Side-chain changes in an antibody against a bacterial ferredoxin

A lone phenylalanine was the only aromatic residue in the mostly helical site on this target, a bacterial ferredoxin. The binder was an antibody Fv, numbered sequentially along each chain. Every structure and binding effect here was computed, and none was measured.

Target: MAIQELTLNQINQELQNCIQNCLDCHSICLNTITYCLQKGNRHTEAAHIQLLFDCAEICETSANFMLRTSDLHTRTCAICAEVCDRCAQNCDRFGDDAQMKACADMCRRCAESCRQMAMARA

Starting design: VH: QVQLVQSGAEVKKPGASVKVSCKASGYNSTWYIIHWVRQAPGQGLEWMGRIVFMKAYTKYAPRLQDRVTMTRDTSTSTVYMELSSLRSEDTAVYYCARSDILTLEHRLYWGQGTTVTVSS VL: DVVMTQSPLSLPVTLGQPASISCKSSQSLDDGYEKSYLNWFQQRPGQSPRRLIYEASKRSSGVPDRFSGSGSGTDFTLKISRVEAEDVGVYYCMQGNEDPDTFGQGTRLEIK

Predicted structure:
């Protein structure tokens, strides 16, 4: 009873946090693409730009599924966590570039909350 | 398949300018970079600069920065490289090369080259 | 600018034998995460260049597996395991780590 109410409230709280993380990650990934195009050279590597696009897309999709309380959101969150981890790792390749560090940090925070959502389905 | 076709050979006098075009055909997203590379007779390759086609962001080699301008025309999928105040040492074959931003093929597509001869 | 130095500058090779070209950069081309921003290009006589190797060791699409790249930091090598007649041309290394992109002087490969 209290445990069941806490579980529902915890999922709603965790769901809301994950939604916000995904929206924030979506935003920074798009902003980072524009930054990388202007920076040039290594920042415009195809693998890097594709990963930023993938991350932005899956983060928005995951947020939309969670906002609708779709029963498939745990599966989109599983994919989102993997993409965000890869995106963060690739951003790390740019050392002390402040924009890349900010993007990597947001991606890692988003990945962690998405993993929690994916595990909750079990 | 992407193909890059460059404008024809040019003969110029010292002090003039030259404008070389590079037209992309085939599959044409706007998400690519055009590099310009030149090769003087019997010499190696020299990078001149690049242009990001979608946003027209440019970066030029410092040695050429005061004399080179790169532009693009989205309606014709064409990039232009203009080199001003020509000198005899600017005699070279000028290549455009395209790298795609959105594909993982890691292929660089090259134009056929444009010979520019600067002579009095 | 990052200076790229190739050796040898001239490389006569017997058909079917291996070939090896060295490239050194004046500063590290590594990102600290197992990538090196070193490219190898081939220019056959009368043709535009083409990229053979990117990221020091990865073959571009359509490049035969007899071409291989290795190295990291400042020292890089292009190897051809068995030279064929079509391999005649000039080979350039290029760094893409910092602007401006810079090429080595070129290594002319000939069949003796």
């Amino acid at each position: 009873m209290a445990i069941q109410e806490l579980t529902l409230n915890q999922i709603n709280q965790e769901l809301q946090n994950c939604i916000q993380n995904c929206l924030d990650c979506h935003s920074i990934c798009l902003n980072t693409i524009t930054y990388c195009l202007q920076k040039g050279n290594r920042h415009t590597e195809a693998a890097h730009i594709q990963l930023l696009f993938d991350c932005a897309e899956i983060c928005e999709t995951s947020a939309n599924f969670m906002l609708r309380t779709s029963d498939l959101h745990t599966r989109t969150c599983a994919i989102c966590a993997e993409v965000c981890d890869r995106c963060a790792q690739n951003c790390d390749r740019f050392g002390d570039d402040a924009q890349m560090k900010a993007c990597a940090d947001m991606c890692r925070r988003c990945a962690e909350s998405c993993r929690q959502m994916a595990m909750a389905r079990a | 398949q992407v193909q890059l076709v460059q404008s024809g050979a040019e003969v110029k006098k010292p002090g003039a300018s030259v404008k070389v075009s590079c037209k992309a055909s085939g599959y044409n997203s706007t998400w690519y970079i055009i590099h310009w590379v030149r090769q003087a007779p019997g010499q190696g390759l020299e990078w001149m600069g690049r242009i990001v086609f979608m946003k027209a962001y440019t970066k030029y080699a410092p040695r050429l920065q005061d004399r080179v301008t790169m532009t693009r025309d989205t309606s014709t999928s064409t990039v232009y490289m203009e080199l001003s105040s020509l000198r005899s040492e600017d005699t070279a074959v000028y290549y455009c090369a395209r790298s795609d931003i959105l594909t993982l093929e890691h292929r660089l597509y090259w134009g056929q080259g444009t010979t520019v001869t600067v002579s009095s | 600018d990052v200076v790229m130095t190739q050796s040898p500058l001239s490389l006569p090779v017997t058909l079917g034998q291996p070939a090896s070209i060295s490239c050194k950069s004046s500063q590290s081309l590594d990102d600290g995460y197992e990538k090196s921003y070193l490219n190898w290009f081939q220019q056959r006589p009368g043709q535009s260049p083409r990229r053979l190797i990117y990221e020091a060791s990865k073959r571009s699409s359509g490049v035969p597996d007899r071409f291989s790249g290795s190295g990291s930091g400042t020292d890089f090598t292009l190897k051809i395991s068995r030279v064929e007649a079509e391999d005649v041309g000039v080979y350039y290394c290029m760094q893409g780590n910092e602007d401006p992109d810079t090429f080595g002087q070129g290594t002319r490969l000939e069949i003796k």

That phenylalanine, target F53, lay against heavy W31 and L102, and the heavy chain also covered the target's nonpolar L37, A46, A47 and I49. The light chain faced more polar ground, made of target N41, R42, E45, D92 and R93. Each step altered the current lead, meaning the best design up to that point.

The first step made heavy S99R and light E34D. Benchmarked against the starting design, the variant ranked higher for predicted binding. Neither old residue had a steady target contact. In CDR-H3, the long arginine hydrogen-bonded to the side chain and backbone of target T44, while in CDR-L1 the aspartate formed a salt bridge with target R93. These gains plausibly outweighed the hydrogen bonds lost from light Y33 to target R93 and from light Y37 to target R42. Both changes were carried forward.

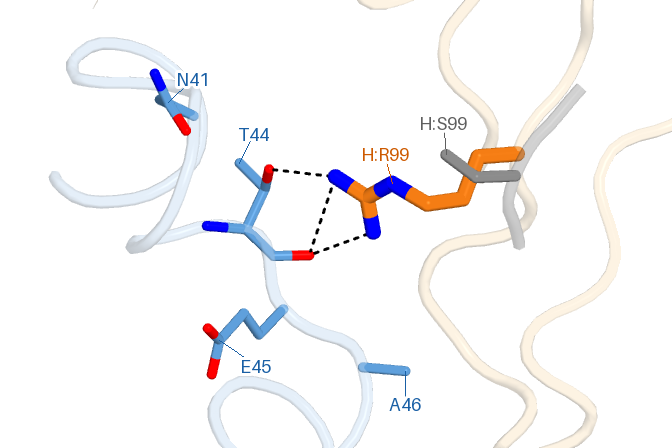
Heavy S99R is shown with the old side chain gray, the new one orange, and target N41, T44, E45 and A46 blue. These views use one predicted model apiece and draw its polar contacts as dashes; the text counts only contacts that most of the models share.

The second step paired heavy Y57I with heavy L104F. Once these were included, binding was expected to decrease relative to the current lead. In CDR-H2, isoleucine rested on target L37 and Q38 as tyrosine had. In CDR-H3, phenylalanine kept leucine's contacts with target A47 and Q50 but lost A46, so a flat ring perhaps fitted that helix less well. Neither change was kept.

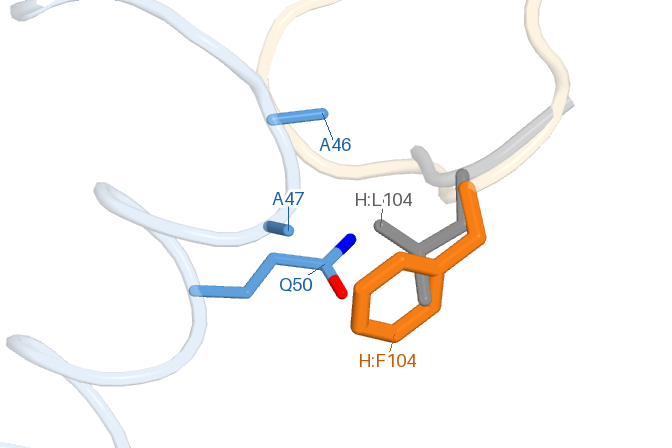
Heavy L104F is shown beside target A46, A47 and Q50.

Next came heavy L102F and light Y37F, a variant predicted to bind less strongly than the current lead. Heavy F102 lay against target I49 and F53 but lacked leucine's backbone hydrogen bond to target Q50. Light F37 still touched target R42 but, having no hydroxyl, lost the hydrogen bond to target E45 along with the packing there. The missing polar contacts may explain the decline, and the pair was dropped.

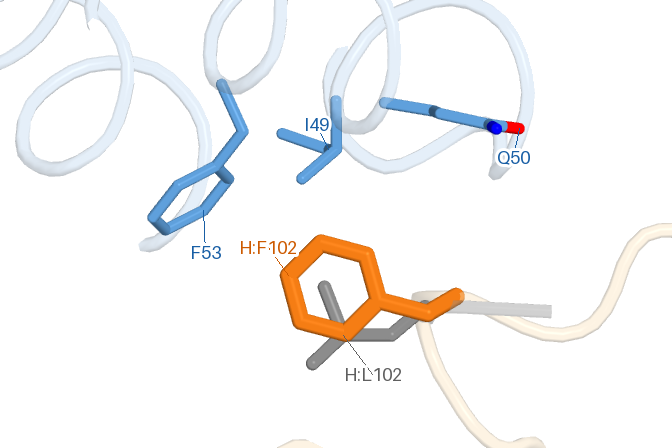
Heavy L102F appears with target I49, Q50 and F53.

Heavy T103Y with light D101F, the fourth step, was predicted to be highly detrimental to binding relative to the current lead. The threonine had only grazed target A46 and Q50, and the aspartate target N41. The variant could not be placed reliably on the target, so its contacts were unknown. Aromatic rings may have been too bulky for these margins, and the lead stood.

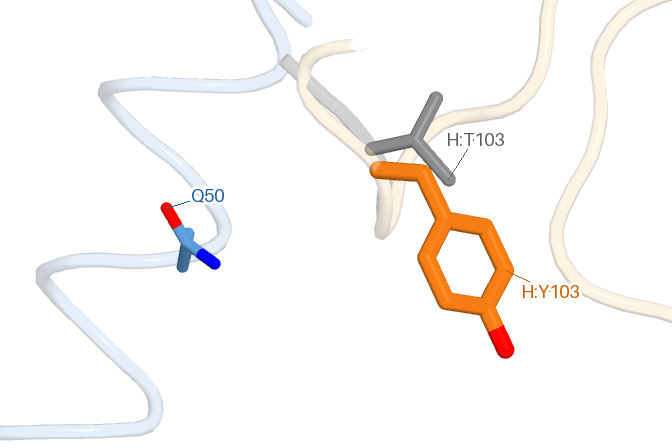
Heavy T103Y is drawn near target Q50.

The fifth step, heavy K55V with light Y37M, was expected to weaken the complex greatly. The lysine had scarcely reached target L37, whereas the tyrosine had lain against target R42 and E45 and hydrogen-bonded to the latter. No dependable structure emerged, and the pair was set aside. Losing both ring and hydroxyl seemed the likelier cause, although the changes were not separated.

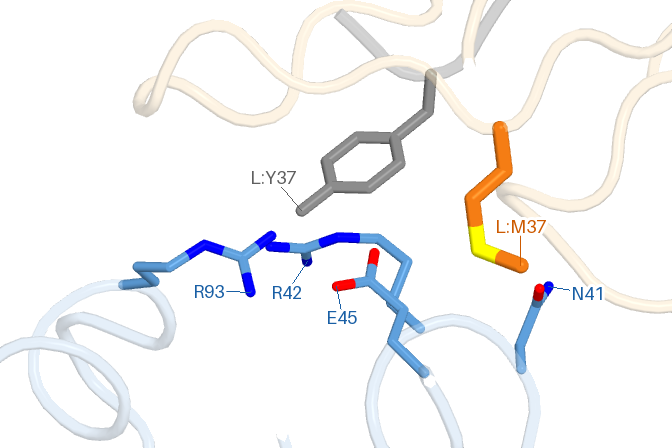
Light Y37M is shown among target N41, R42, E45 and R93.

Carrying light N97S and D99K in CDR-L3, the binder was predicted to be severely impaired in relation to the current lead. Light N97 had only brushed target N41 and R42, but light D99 had hydrogen-bonded to N41. The new arrangement was uncertain. Lysine could not take over as a hydrogen-bond acceptor, and its charge may have been unwelcome near target R42. Both changes were discarded.

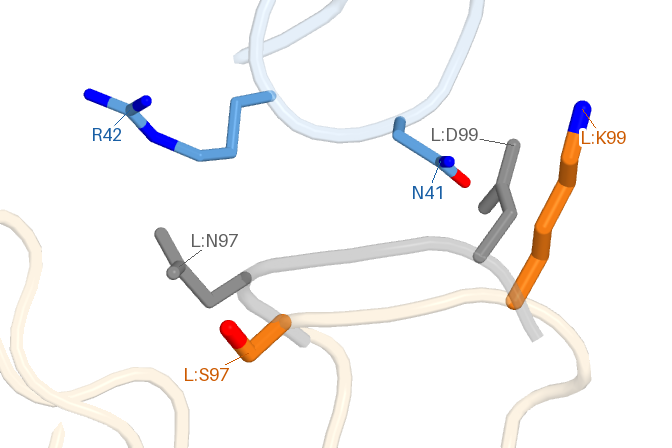
Light D99K and N97S appear with target N41 and R42.

The seventh step made heavy R50Y and light Y33N. Set against the current lead, the variant ranked far lower for predicted binding. Heavy R50 had lain along the target loop at G40 and N41, while light Y33 had covered target D92 and R93 and hydrogen-bonded to the D92 backbone. Disturbing both patches may have removed too much support, but no trustworthy model showed how. The lead was retained.

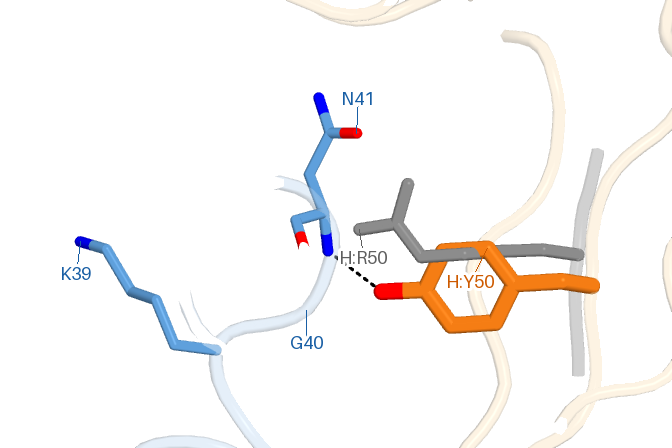
Heavy R50Y is drawn beside target K39, G40 and N41.

With heavy K55L and Y57I in place, binding was expected to fall below that of the current lead. The local contacts did not explain this, since heavy position 55 still skimmed target L37 and position 57 still met L37 and Q38. Elsewhere, heavy V52 and light N97 gained contacts, while heavy W31 lost its packing against target I33, as did heavy R50 and light D99 against target N41. Neither change went forward.

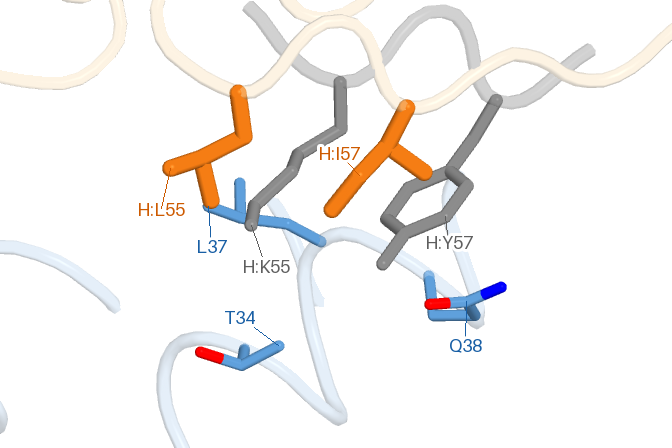
Heavy Y57I and K55L are shown with target T34, L37 and Q38.

The ninth step combined heavy W31F with light K35Y, and by prediction the variant probably bound far less strongly. The broad tryptophan in CDR-H1 had spanned target I33, L37 and F53. The lysine had formed a salt bridge with target E45, despite lying near the like charge of target R93. The binding geometry was unresolved, but a smaller ring would plausibly cover less surface, and tyrosine could not supply the charge. The pair was rejected.

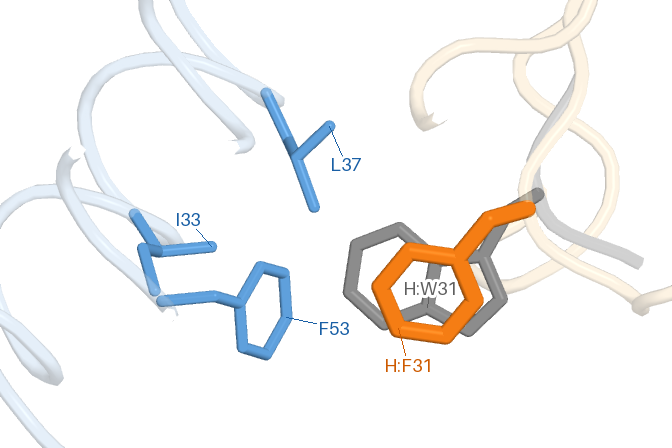
Heavy W31F appears beside target I33, L37 and F53.

Heavy Y57I with light K35I was computed to be very damaging to binding relative to the current lead, and was not kept. Without a reliable placement, the fate of the tyrosine's contacts with target L37 and Q38 was unknown. Earlier variants containing heavy Y57I had fallen less far, which cast suspicion on losing the lysine's salt bridge to target E45.

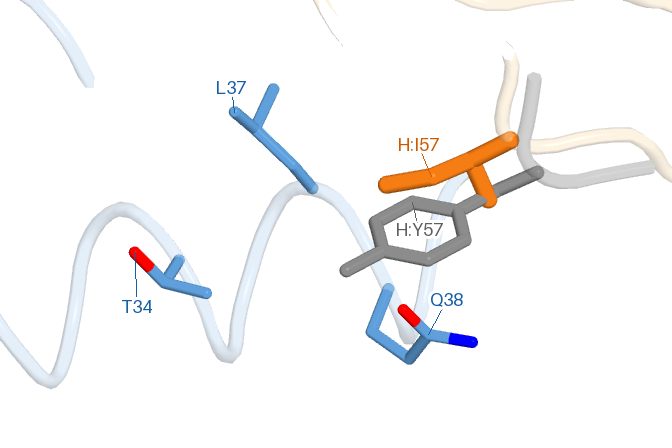
Heavy Y57I is drawn with target T34, L37 and Q38.

The eleventh step, heavy M54V with light G96D, was expected to strengthen the complex. Before and after, heavy position 54 only grazed target L37, and light position 96 only grazed target N41 and R42, so the contacts left the gain unexplained. An added negative charge near R42 was one possible reason. This variant became the current lead.

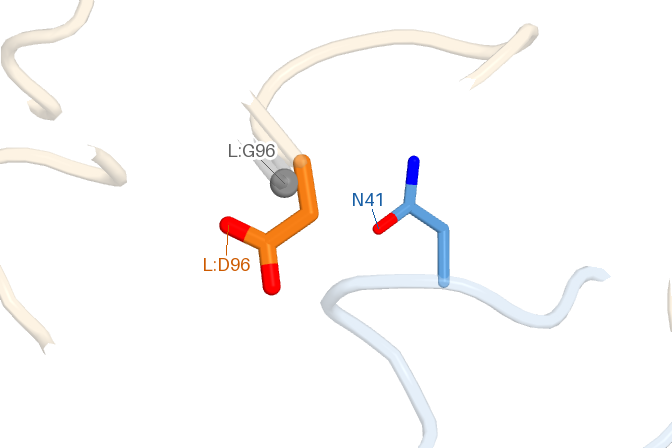
Light G96D is shown near target N41.

Carrying heavy T103D and light D101N, the binder improved on that lead in predicted binding. Light N101, whose amide could both donate and accept, turned a marginal contact with target N41 into a hydrogen bond, and heavy R50 traded packing for hydrogen bonding there too. Heavy D103 stayed peripheral, near target A46. Heavy L102 gained target I49 but lost its backbone bond to target Q50, which heavy L104 also left. Better pairing around N41 may have outweighed those losses, and both changes were carried forward.

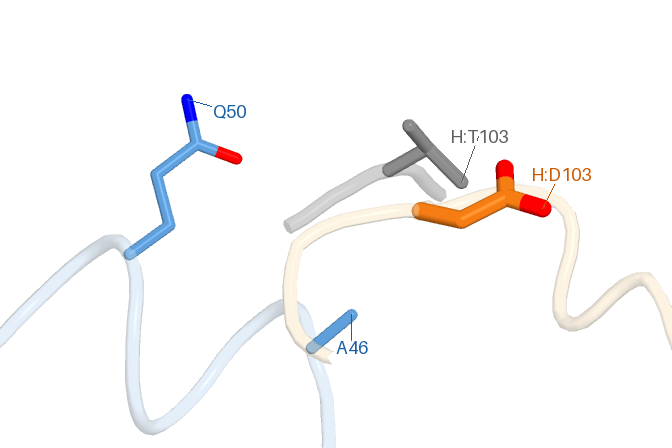
Heavy T103D appears with target A46 and Q50.

The thirteenth step joined heavy Y57I to light N97L. Compared with the current lead, the variant ranked about equally for predicted binding. Isoleucine preserved the packing on target L37 and Q38, and leucine, like asparagine, hardly reached target N41 and R42. Heavy K55 settled against L37 while heavy R50 lost its hydrogen bond to N41, possibly an even trade. The lead stayed as it was.

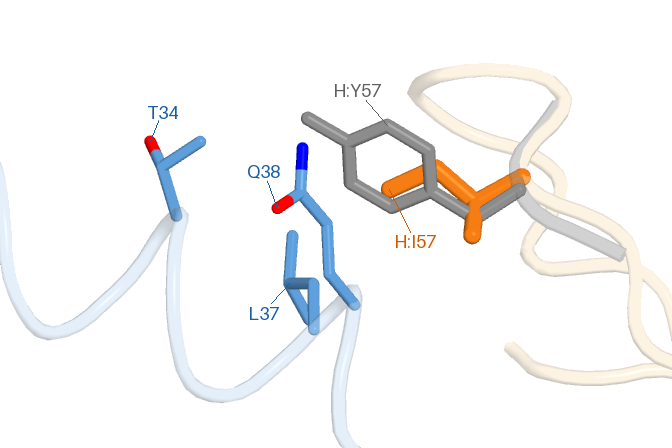
Heavy Y57I is shown alongside target T34, L37 and Q38.

Once light D34K and N97D were introduced, binding was expected to stay roughly level with the current lead. The lysine gave up the salt bridge to target R93 and found no steady partner. The new aspartate turned a faint contact into a salt bridge with target R42, and light Y37 gained a hydrogen bond to R93. Gains and losses may have cancelled, and neither change was adopted.

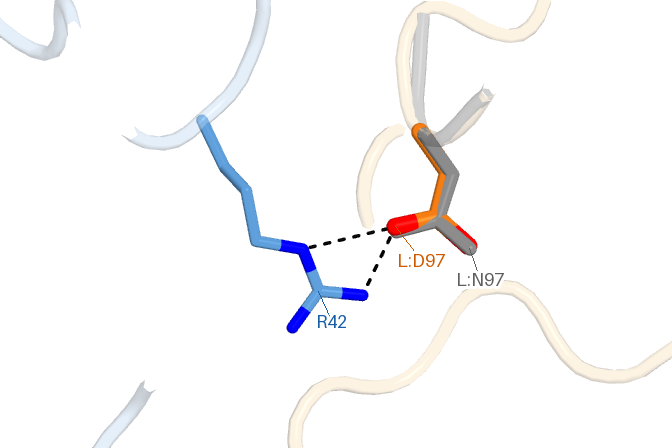
Light N97D is drawn beside target R42.

Heavy R99Y with light K35V gave a variant modelled as binding less strongly than the current lead. Tyrosine exchanged arginine's hydrogen bonds to target T44 for bonding to the backbone of target A46. Valine lost the salt bridge to target E45 and scarcely reached target R93, whose bridge to light D34 also disappeared. This thinner polar network was a plausible cause, and the pair was dropped.

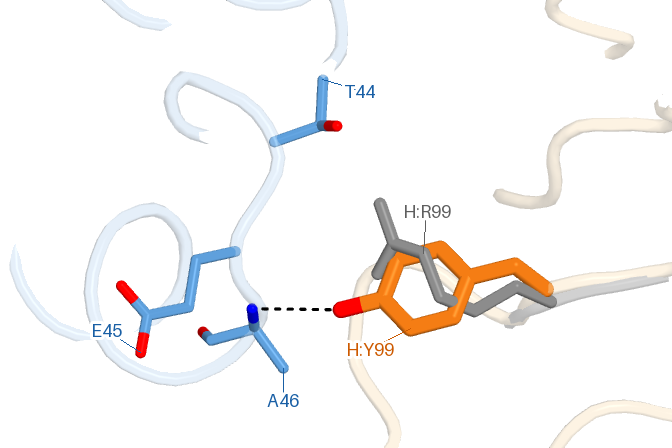
Heavy R99Y appears with target T44, E45 and A46.

Heavy V52Y with heavy I101K was predicted to be strongly detrimental relative to the current lead. Both old side chains had rested on target L37, and the isoleucine also on target I49. No credible complex was obtained, but a bulky ring and a charge would plausibly be hard to accommodate on this nonpolar patch. Neither was kept.

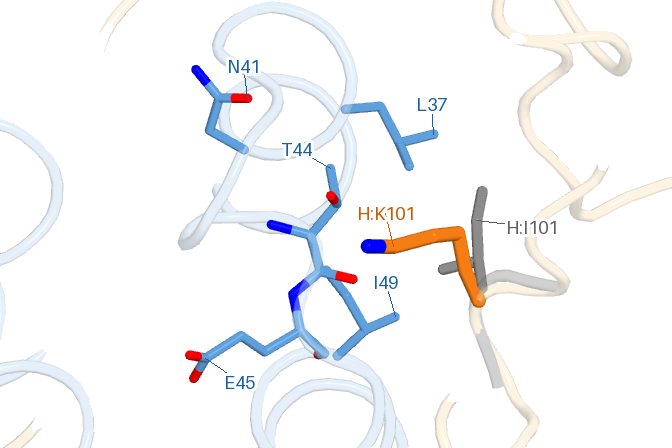
Heavy I101K, laid onto the earlier design's pose, is shown with target L37, N41, T44, E45 and I49.

The best design overall came from the twelfth step and ranked far above the start in predicted binding, with a confidently modelled interface. It carried heavy M54V, S99R and T103D, and light E34D, G96D and D101N.

Final design: VH: QVQLVQSGAEVKKPGASVKVSCKASGYNSTWYIIHWVRQAPGQGLEWMGRIVFVKAYTKYAPRLQDRVTMTRDTSTSTVYMELSSLRSEDTAVYYCARRDILDLEHRLYWGQGTTVTVSS VL: DVVMTQSPLSLPVTLGQPASISCKSSQSLDDGYDKSYLNWFQQRPGQSPRRLIYEASKRSSGVPDRFSGSGSGTDFTLKISRVEAEDVGVYYCMQDNEDPNTFGQGTRLEIK

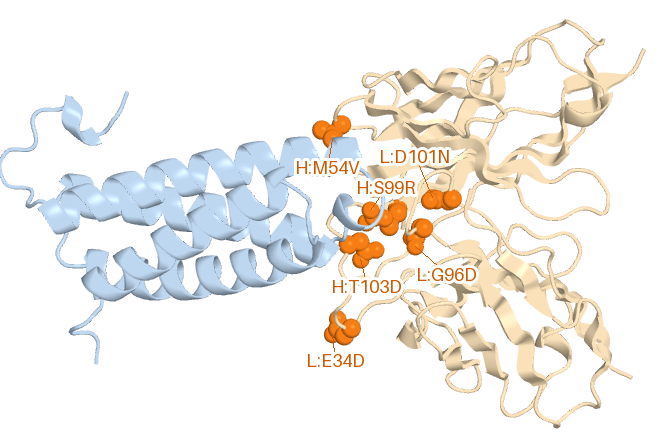
The whole final complex is shown with the target pale blue, the binder pale orange, and side chains that differ from the start as orange spheres.

Because every step paired its changes, the preferences of single positions remained inferences. Over the target's nonpolar surface, the predictions favored a broad aromatic at heavy W31 and aliphatic side chains at heavy V52, I101, L102 and L104. Around the loop, they favored hydrogen-bonding partners: heavy R99 for target T44, and heavy R50 with light D99 and N101 for target N41. On the charged side, they favored light K35 and Y37 against target E45, and light Y33 with the acidic D31 and D34 around target R93, although losing D34 was tolerated alongside a new salt bridge to target R42.

At the margins, the predictions favored compact residues, namely heavy V54 and D103 and light D96 and N101. They disfavored variants that put aromatic rings in place of small or aliphatic side chains, brought charge onto the nonpolar patch, or stripped target N41 and E45 of their polar partners.